Exposed aromatic rings surrounded by charges of both signs pose a double problem for a binder, which must cover the rings while finding partners for the polar groups it takes out of water. The cold-shock protein CspA from Nocardia presents such a site, and the binder here is an antibody Fv. All structures and binding effects described below are computed, not measured.

Target sequence: MPEGSVKWFNIERGFGFIANDDGSDIYVHYTEIPSNRKNEDGYRYLRPEERVEFEIADGENDRLKAIDIRLVN

Starting design: VH: QVQLVQSGAEVKKPGSSVKVSCKASGGDSDFRSTFMSWVRQAPGQGLEWMGGILIVIDTINYAQKFQGRVTITADESTSTAYMELSSLRSEDTAVYYCARHDYETNEDVWGQGTTVTVSS VL: DIQMTQSPSSVSTSVGDRVTITCRASQDINKLLAWYQQKPGKAPKLLIYDASNLQSGVPSRFSGSGSGTDFTLTISTLQPEDFATYYCQQDSLYTWTFGGGTKVDIK

A model of the two together, with the target as the first chain:
Amino acid sequence: MPEGSVKWFNIERGFGFIANDDGSDIYVHYTEIPSNRKNEDGYRYLRPEERVEFEIADGENDRLKAIDIRLVN
Amino acid sequence: QVQLVQSGAEVKKPGSSVKVSCKASGGDSDFRSTFMSWVRQAPGQGLEWMGGILIVIDTINYAQKFQGRVTITADESTSTAYMELSSLRSEDTAVYYCARHDYETNEDVWGQGTTVTVSS
Amino acid sequence: DIQMTQSPSSVSTSVGDRVTITCRASQDINKLLAWYQQKPGKAPKLLIYDASNLQSGVPSRFSGSGSGTDFTLTISTLQPEDFATYYCQQDSLYTWTFGGGTKVDIK
């Protein structure tokens, strides 16, 4: 199961990047964040440095994306 | 410290095409978090968005007015974006800007503008 | 395409005055609204992003407010360098739309 740390996440735009432990940066969209993880305004979010597990899927134009995000300790 | 440098002014005839380049230079250019836009301004007129690309997912959107006439591309290896406008008319005479907004840092940078004059 | 209706189209005013410019979006854009300043012969300069966030290096006399469809830019005490044209810009759905502009001129 791929693991990494959140590099950054723009809550208002709903996307960001995870620094995968293999050294690559992986795109993540807010819809892949657990639906019960929301701020006061109802937006799904990640914070820099948070540890996550995820699956890797093909995105558009041969780019990779992270799916099914799960926060870990 | 990042600068966007655009290609030089162009004089074009009606019915031709123009391709304007926009190269990011200086600083630490990271295209992945950026939205690159093309905006034009006719003499004495306001700003008009033509289209843009979110580099990380290669998602391109065009303003409805320009759909079918404008093509936006980017080359990550050279940090250069391009906008091509076809079937030029005199009303396409304008200054064409590239603009970059970084969603990680909120840095906002505009090119110097490229004047395109369309006349017979 | 999302339309932005900006008003007024121009205002004649004096140094020291309070200036208020408004924008209305044709649909809910949350807080994804920016304000730009443009002087003749120059590229636009970002003042406010996400409706109310002051861009680095922009004087605190500039402020923005609003969410949803109605947005306001305020210049609390106009300075000589603030005579310019101002544009609102929606930045949602990976598209941009500019308002028609507001020219702020010396009275």

Residues are numbered sequentially along each chain. The target's strands display W8, F15, F17 and Y27 among K7, D25, E60 and R63, with E12 and R13 in a nearby loop. Each variant is made from, and compared with, the working design, meaning the best one so far.

The variant with heavy-chain T59L and Y103D is expected to bind far more weakly than the starting design. T59 has no steady contact, but Y103, in CDR-H3, lies against target R13 and F15 and makes a backbone hydrogen bond to N10. No reliable pose emerges for the variant. Aspartate cannot cover the surface that a ring does, which is the likelier cause.

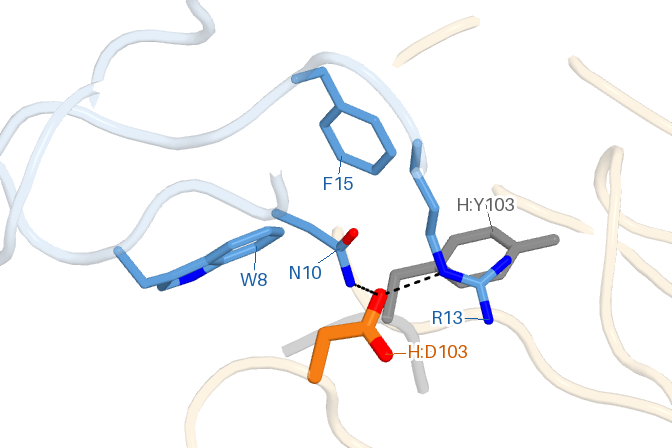
Heavy-chain Y103D beside target W8, N10, R13 and F15, with the old side chain gray, the new one orange and target residues blue. These views use one predicted model apiece and draw its polar contacts as dashes; some don't hold up in repeat predictions, and the text doesn't count them.

With heavy-chain I57N and light-chain D91Y, predicted affinity worsens. I57, in CDR-H2, rests on target Y27, while D91, in CDR-L3, forms a salt bridge with target R13. The variant cannot be placed with confidence, and either the lost hydrocarbon surface or the lost charge pairing could be responsible.

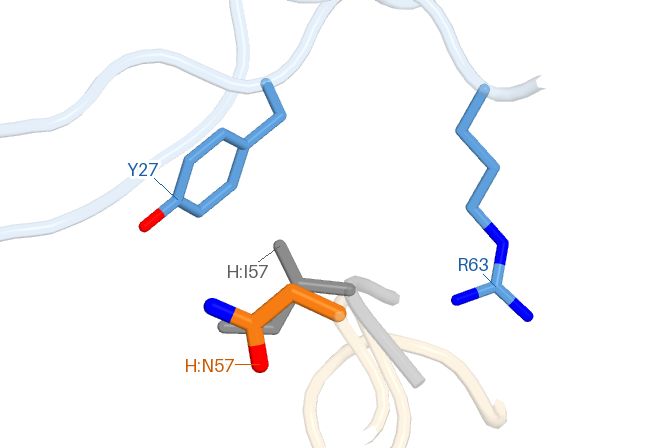
Heavy-chain I57N with target Y27 and R63.

As for heavy-chain R32K and Y103Q, modelled binding suffers greatly. R32, in CDR-H1, lies on target F17 and pairs with D25. Lysine keeps that charge without the flat guanidinium group, and glutamine removes the ring at 103. The pose is uncertain, but a neutral replacement for Y103 evidently offers no rescue in this pairing.

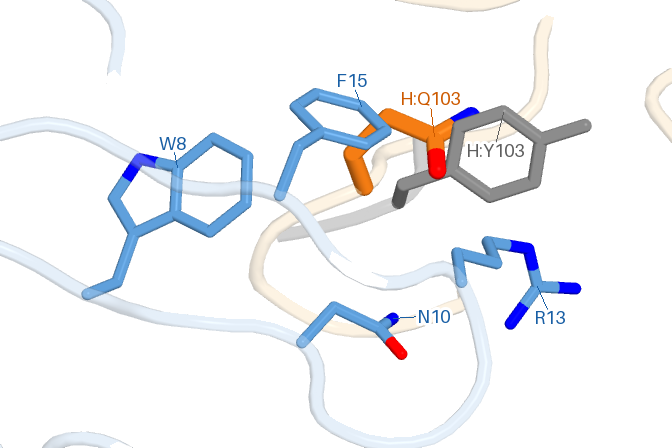
Heavy-chain Y103Q with target W8, N10, R13 and F15.

In the computed complex, the variant with heavy-chain S33G and E104D binds about as favorably as the working design, which is retained. Both original residues contact target W8. Glycine only grazes W8 and F15, and the shorter acid stays against W8 but loses its hydrogen bond. Light-chain Y94 gains contact with target F15, perhaps offsetting these losses.

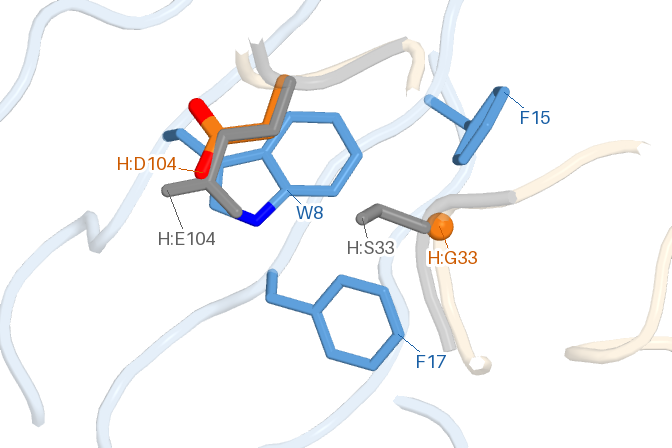
Heavy-chain E104D and S33G with target W8, F15 and F17.

Introduced together, heavy-chain Y103K and light-chain D50Q are a large predicted setback. D50, in CDR-L2, bridges to target R13, although it also sits near the like-charged E12. Glutamine gives up the bridge, and lysine puts a positive charge where tyrosine lay against R13. Both could disfavor that arginine, though no dependable pose shows it.

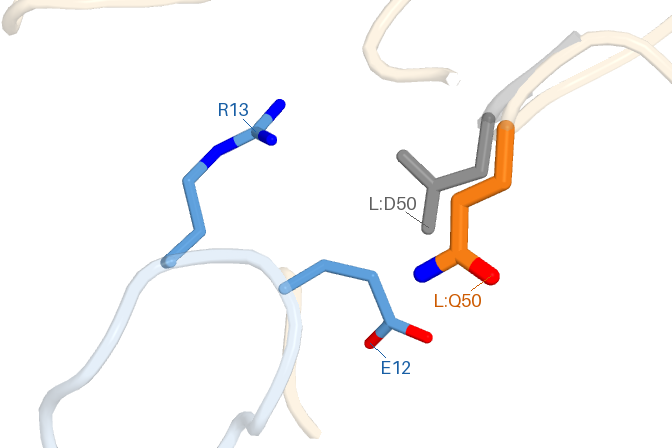
Light-chain D50Q, laid onto the earlier design's pose, with target E12 and R13.

The variant with heavy-chain I57S and light-chain D91Y is predicted to bind more weakly, and its position on the target is unresolved. Serine, like asparagine, offers target Y27 little nonpolar surface. Both position 57 variants also put a bulky tyrosine at light-chain 91, beside target R13, so the two causes remain entangled.

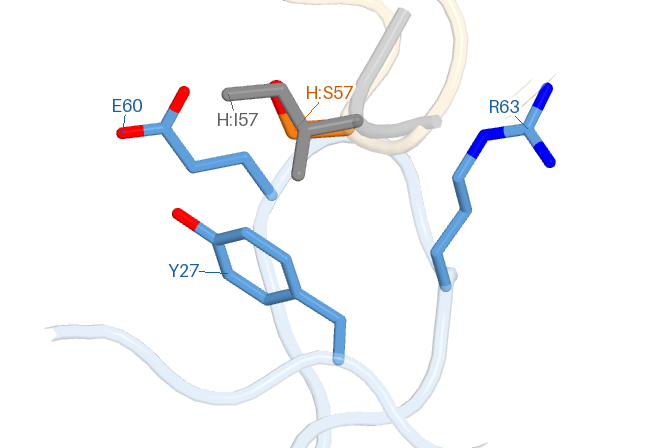
Heavy-chain I57S with target Y27, E60 and R63.

With heavy-chain R32Y and light-chain D91N, predicted affinity improves, and this becomes the working design. Y32 gives up the salt bridge to target D25, but lies against both F17 and R63 and hydrogen bonds to the backbone of E60. N91 replaces its own salt bridge with hydrogen bonds to target R13, one involving backbone. Heavy-chain Y103 gains contact with target W8 as S33 loses it, and heavy-chain I55 and V56 lose their backbone bonds to target R63. Ring packing and well-placed neutral groups can apparently outweigh two ion pairs, though the credit cannot be divided.

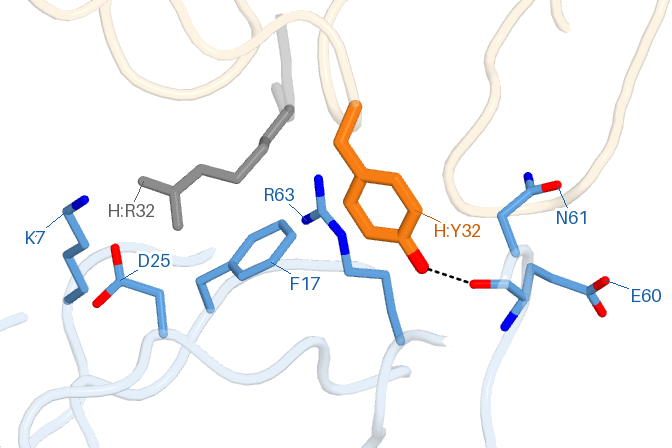
Heavy-chain R32Y with target K7, F17, D25, E60, N61 and R63.

For heavy-chain V56Q and Y103E, computed binding suffers severely, and no trustworthy pose is found. V56 covers target F15 and Y27, and Y103 now spans W8, N10, R13 and F15. Both substitutions put polar groups against aromatic faces, which probably repay little of the cost of removing them from water.

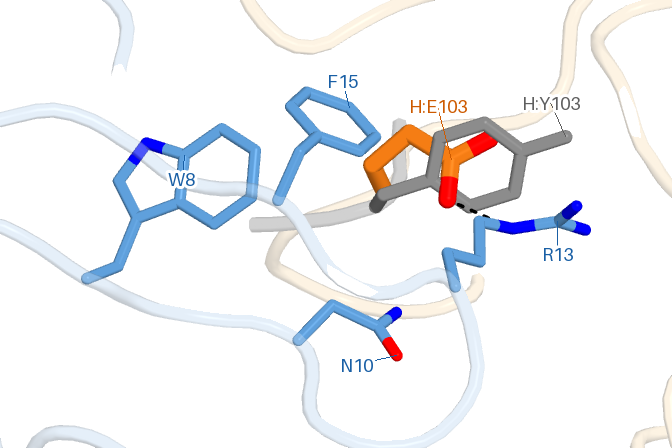
Heavy-chain Y103E with target W8, N10, R13 and F15.

In the modelled complex, the variant with heavy-chain Y32N and D58H binds less favorably. N32 still meets target F17 but loses R63 and the bond to E60. Histidine removes the like-charge pairing of D58 with target E60, yet also loses the packing there and only brushes N61. Heavy-chain S33 and V56 recover earlier contacts, while heavy-chain D30 nears the like-charged target D25. The shorter reach at 32 is a plausible contributor.

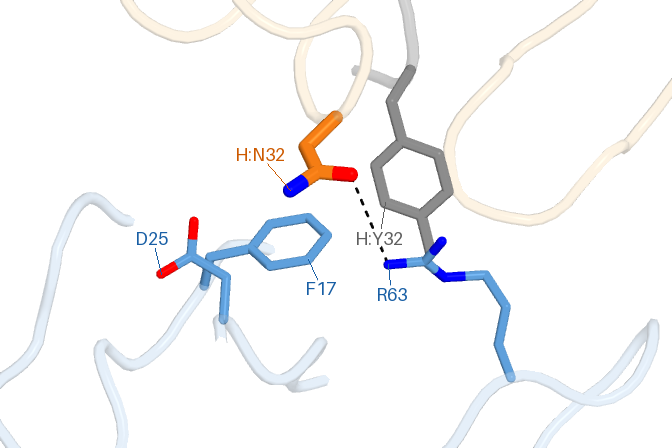
Heavy-chain Y32N with target F17, D25 and R63, the old binder laid onto the new pose.

Heavy-chain E104L with light-chain N91G is a major setback for predicted binding, leaving the pose undetermined. Leucine cannot repeat the hydrogen bond from E104 to target W8, and glycine has no side chain to offer target R13. Since aspartate at 104 loses the same bond at little apparent cost, the missing charge or the glycine may matter more.

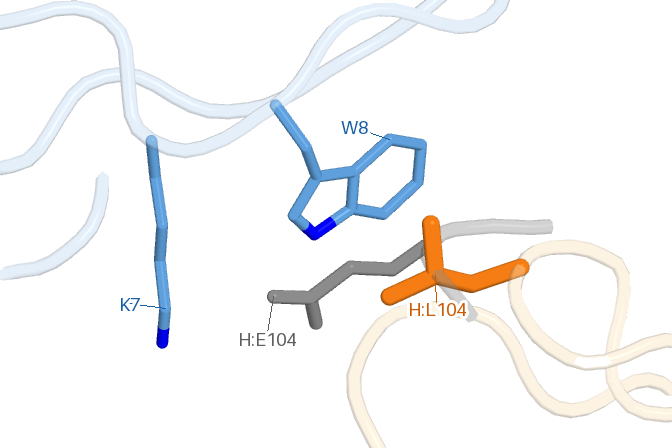
Heavy-chain E104L with target K7 and W8.

The variant with heavy-chain S33Q and T105D is expected to bind far more strongly and becomes the working design. Serine at this stage contacts only target F17. Glutamine keeps that contact and reaches far enough to hydrogen bond with W8 and D25. Heavy-chain D30 gains a salt bridge to target K7, despite nearing D25, and heavy-chain I55 gains a backbone bond to target N61, while E104 loses its bond to W8. Position 105 has no steady contact before or after, so glutamine is the more visible explanation, although the added acid may help indirectly.

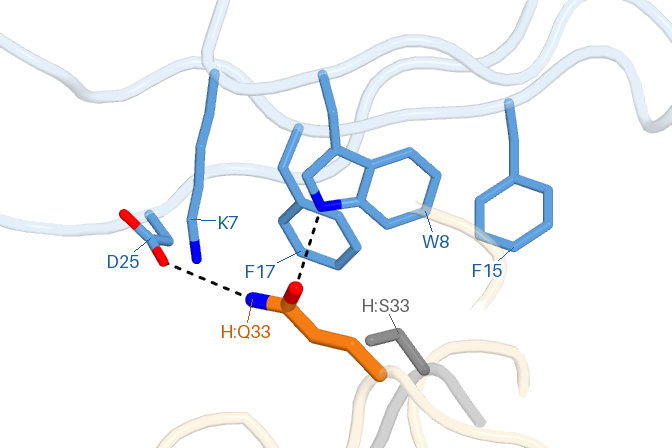
Heavy-chain S33Q with target K7, W8, F15, F17 and D25.

With heavy-chain I55W and E104R, predicted affinity worsens sharply. W55 preserves the backbone bond to target N61 and adds packing there. R104 still lies on target W8, but brings a positive charge close to K7. That repulsion is a reasonable suspect, although the bulk of tryptophan may also carry a cost.

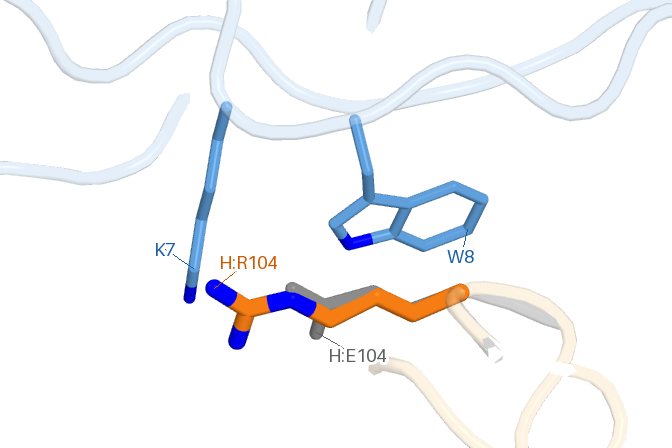
Heavy-chain E104R with target K7 and W8.

In the case of heavy-chain Q33F and light-chain Y94F, modelled binding suffers heavily. F33 lies against target F17 and D25 but cannot hydrogen bond to W8 or D25, presumably leaving the carboxylate covered and unpaired. Heavy-chain Y32 loses contact with F17, and D30 parts from target K7 and D25. Light-chain F94, in CDR-L3, meets target F15 just as tyrosine did.

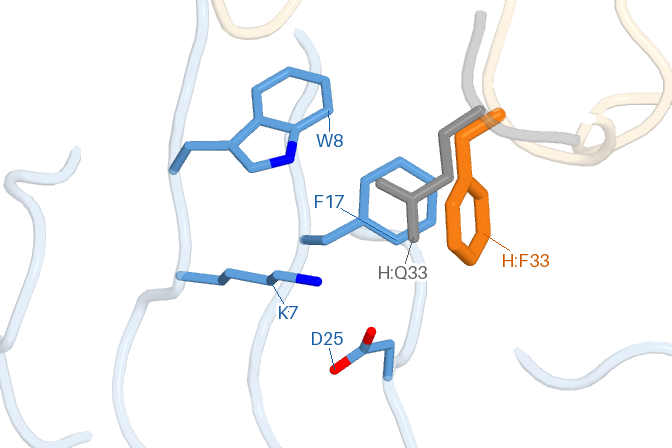
Heavy-chain Q33F with target K7, W8, F17 and D25.

In the computed complex, the variant with light-chain N30D and N91T binds about as favorably as the working design, which stays in place. D30, in CDR-L1, keeps the hydrogen bond to target Y43, and T91 reproduces the bonds to target R13. Either small polar side chain seems to serve at each position.

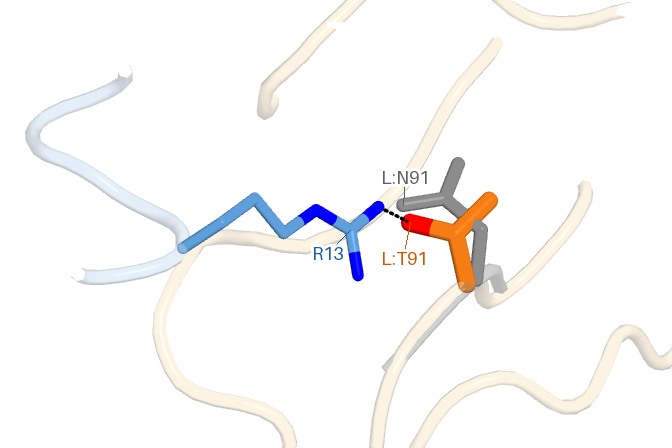
Light-chain N91T with target R13.

Introduced together, heavy-chain Q33K and light-chain Y94F improve predicted binding and are carried forward. Lysine gives up glutamine's hydrogen bonds, but lies along target F17 and forms a salt bridge with D25, despite the nearby positive K7. F94 stays on target F15. Light-chain D50 regains its bridge to target R13, while heavy-chain D30 loses target K7 and light-chain N30 loses target Y43. Because the Q33F variant also carries Y94F, the gulf between the two belongs to position 33, where lysine presumably succeeds by pairing with D25. Whether Y94F itself helps is unresolved.

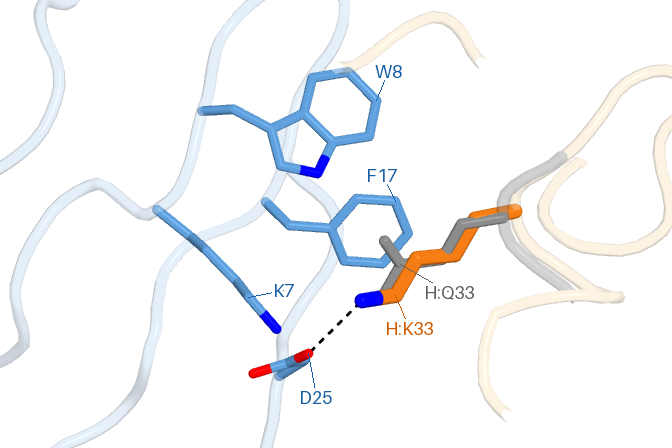
Heavy-chain Q33K with target K7, W8, F17 and D25.

The variant with heavy-chain L54R and light-chain F94M is expected to bind far more weakly. L54 lies at the fringe of target F15, and F94 sits against it. No convincing pose results, but a long charged side chain and a flexible thioether plausibly make a poorer enclosure for that ring.

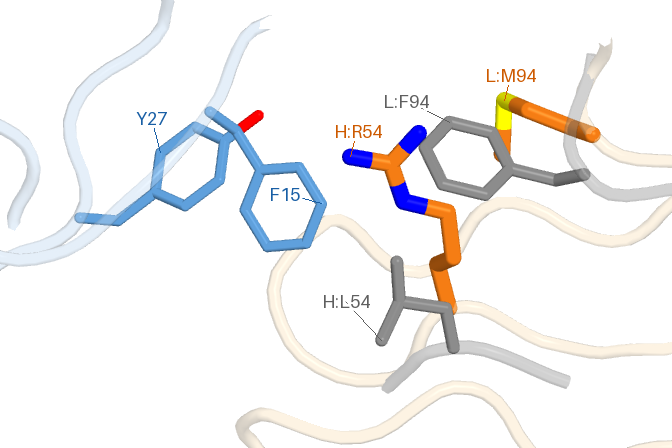
Heavy-chain L54R and light-chain F94M with target F15 and Y27.

With heavy-chain D58S and E104D, predicted affinity worsens greatly. S58 removes the like-charge pairing with target E60, stays against it and hydrogen bonds to N61, while D104 remains on target W8. Light-chain D50 loses its bridge to target R13, but the contacts hardly explain so large a decline. The earlier tolerance of E104D casts suspicion on D58S, although the background has since changed.

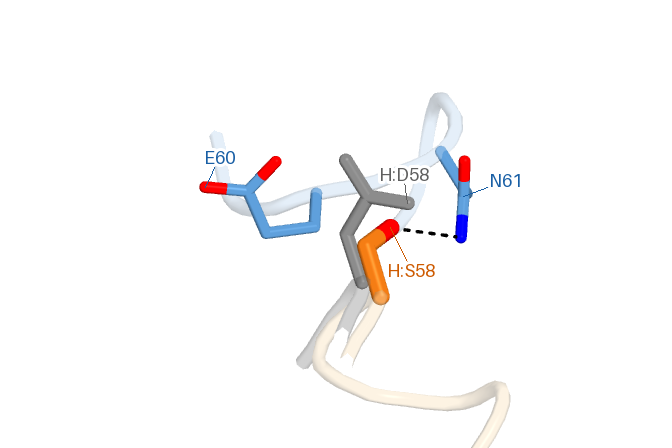
Heavy-chain D58S with target E60 and N61.

The best design overall carries heavy-chain R32Y, S33K and T105D with light-chain D91N and Y94F. It is predicted to bind far better than the starting design, with a confidently modelled interface.

Final design: VH: QVQLVQSGAEVKKPGSSVKVSCKASGGDSDFYKTFMSWVRQAPGQGLEWMGGILIVIDTINYAQKFQGRVTITADESTSTAYMELSSLRSEDTAVYYCARHDYEDNEDVWGQGTTVTVSS VL: DIQMTQSPSSVSTSVGDRVTITCRASQDINKLLAWYQQKPGKAPKLLIYDASNLQSGVPSRFSGSGSGTDFTLTISTLQPEDFATYYCQQNSLFTWTFGGGTKVDIK

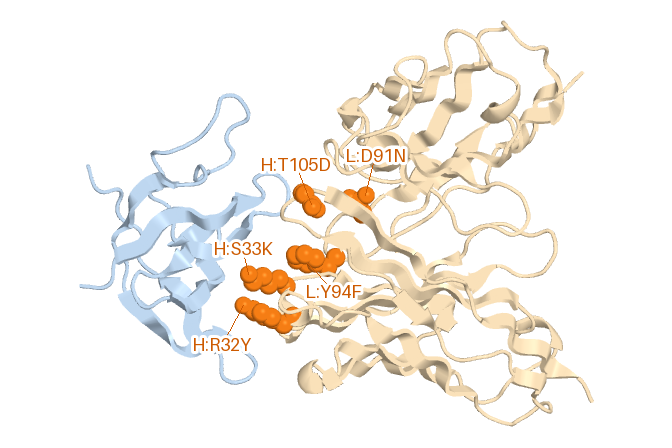
The whole final complex, with the target pale blue, the binder pale orange and side chains that differ from the start as orange spheres.

The predictions favor a binder that covers this target's rings and pairs with the polar groups beside them. On the heavy chain, that means tyrosine at 103 across target W8, N10, R13 and F15, tyrosine at 32 against F17 and R63, and aliphatic side chains at 56 and 57 over F17 and Y27. Position 33 does best with a long side chain whose polar tip reaches target D25, either lysine or glutamine. Acids are favored at heavy-chain 104 and, for less obvious reasons, 58. On the light chain, the favored arrangement is an aromatic ring at 94 against target F15, with aspartate at 50 and asparagine or threonine at 91 holding target R13.

The predictions disfavor charged or amide replacements for heavy-chain Y103, polar groups at heavy-chain 56 and 57, phenylalanine at heavy-chain 33, leucine or arginine at heavy-chain 104, arginine at heavy-chain 54, and tyrosine or glycine at light-chain 91. Because the substitutions come in pairs, most of these preferences are inferences, and the firmest is for lysine over phenylalanine beside target D25.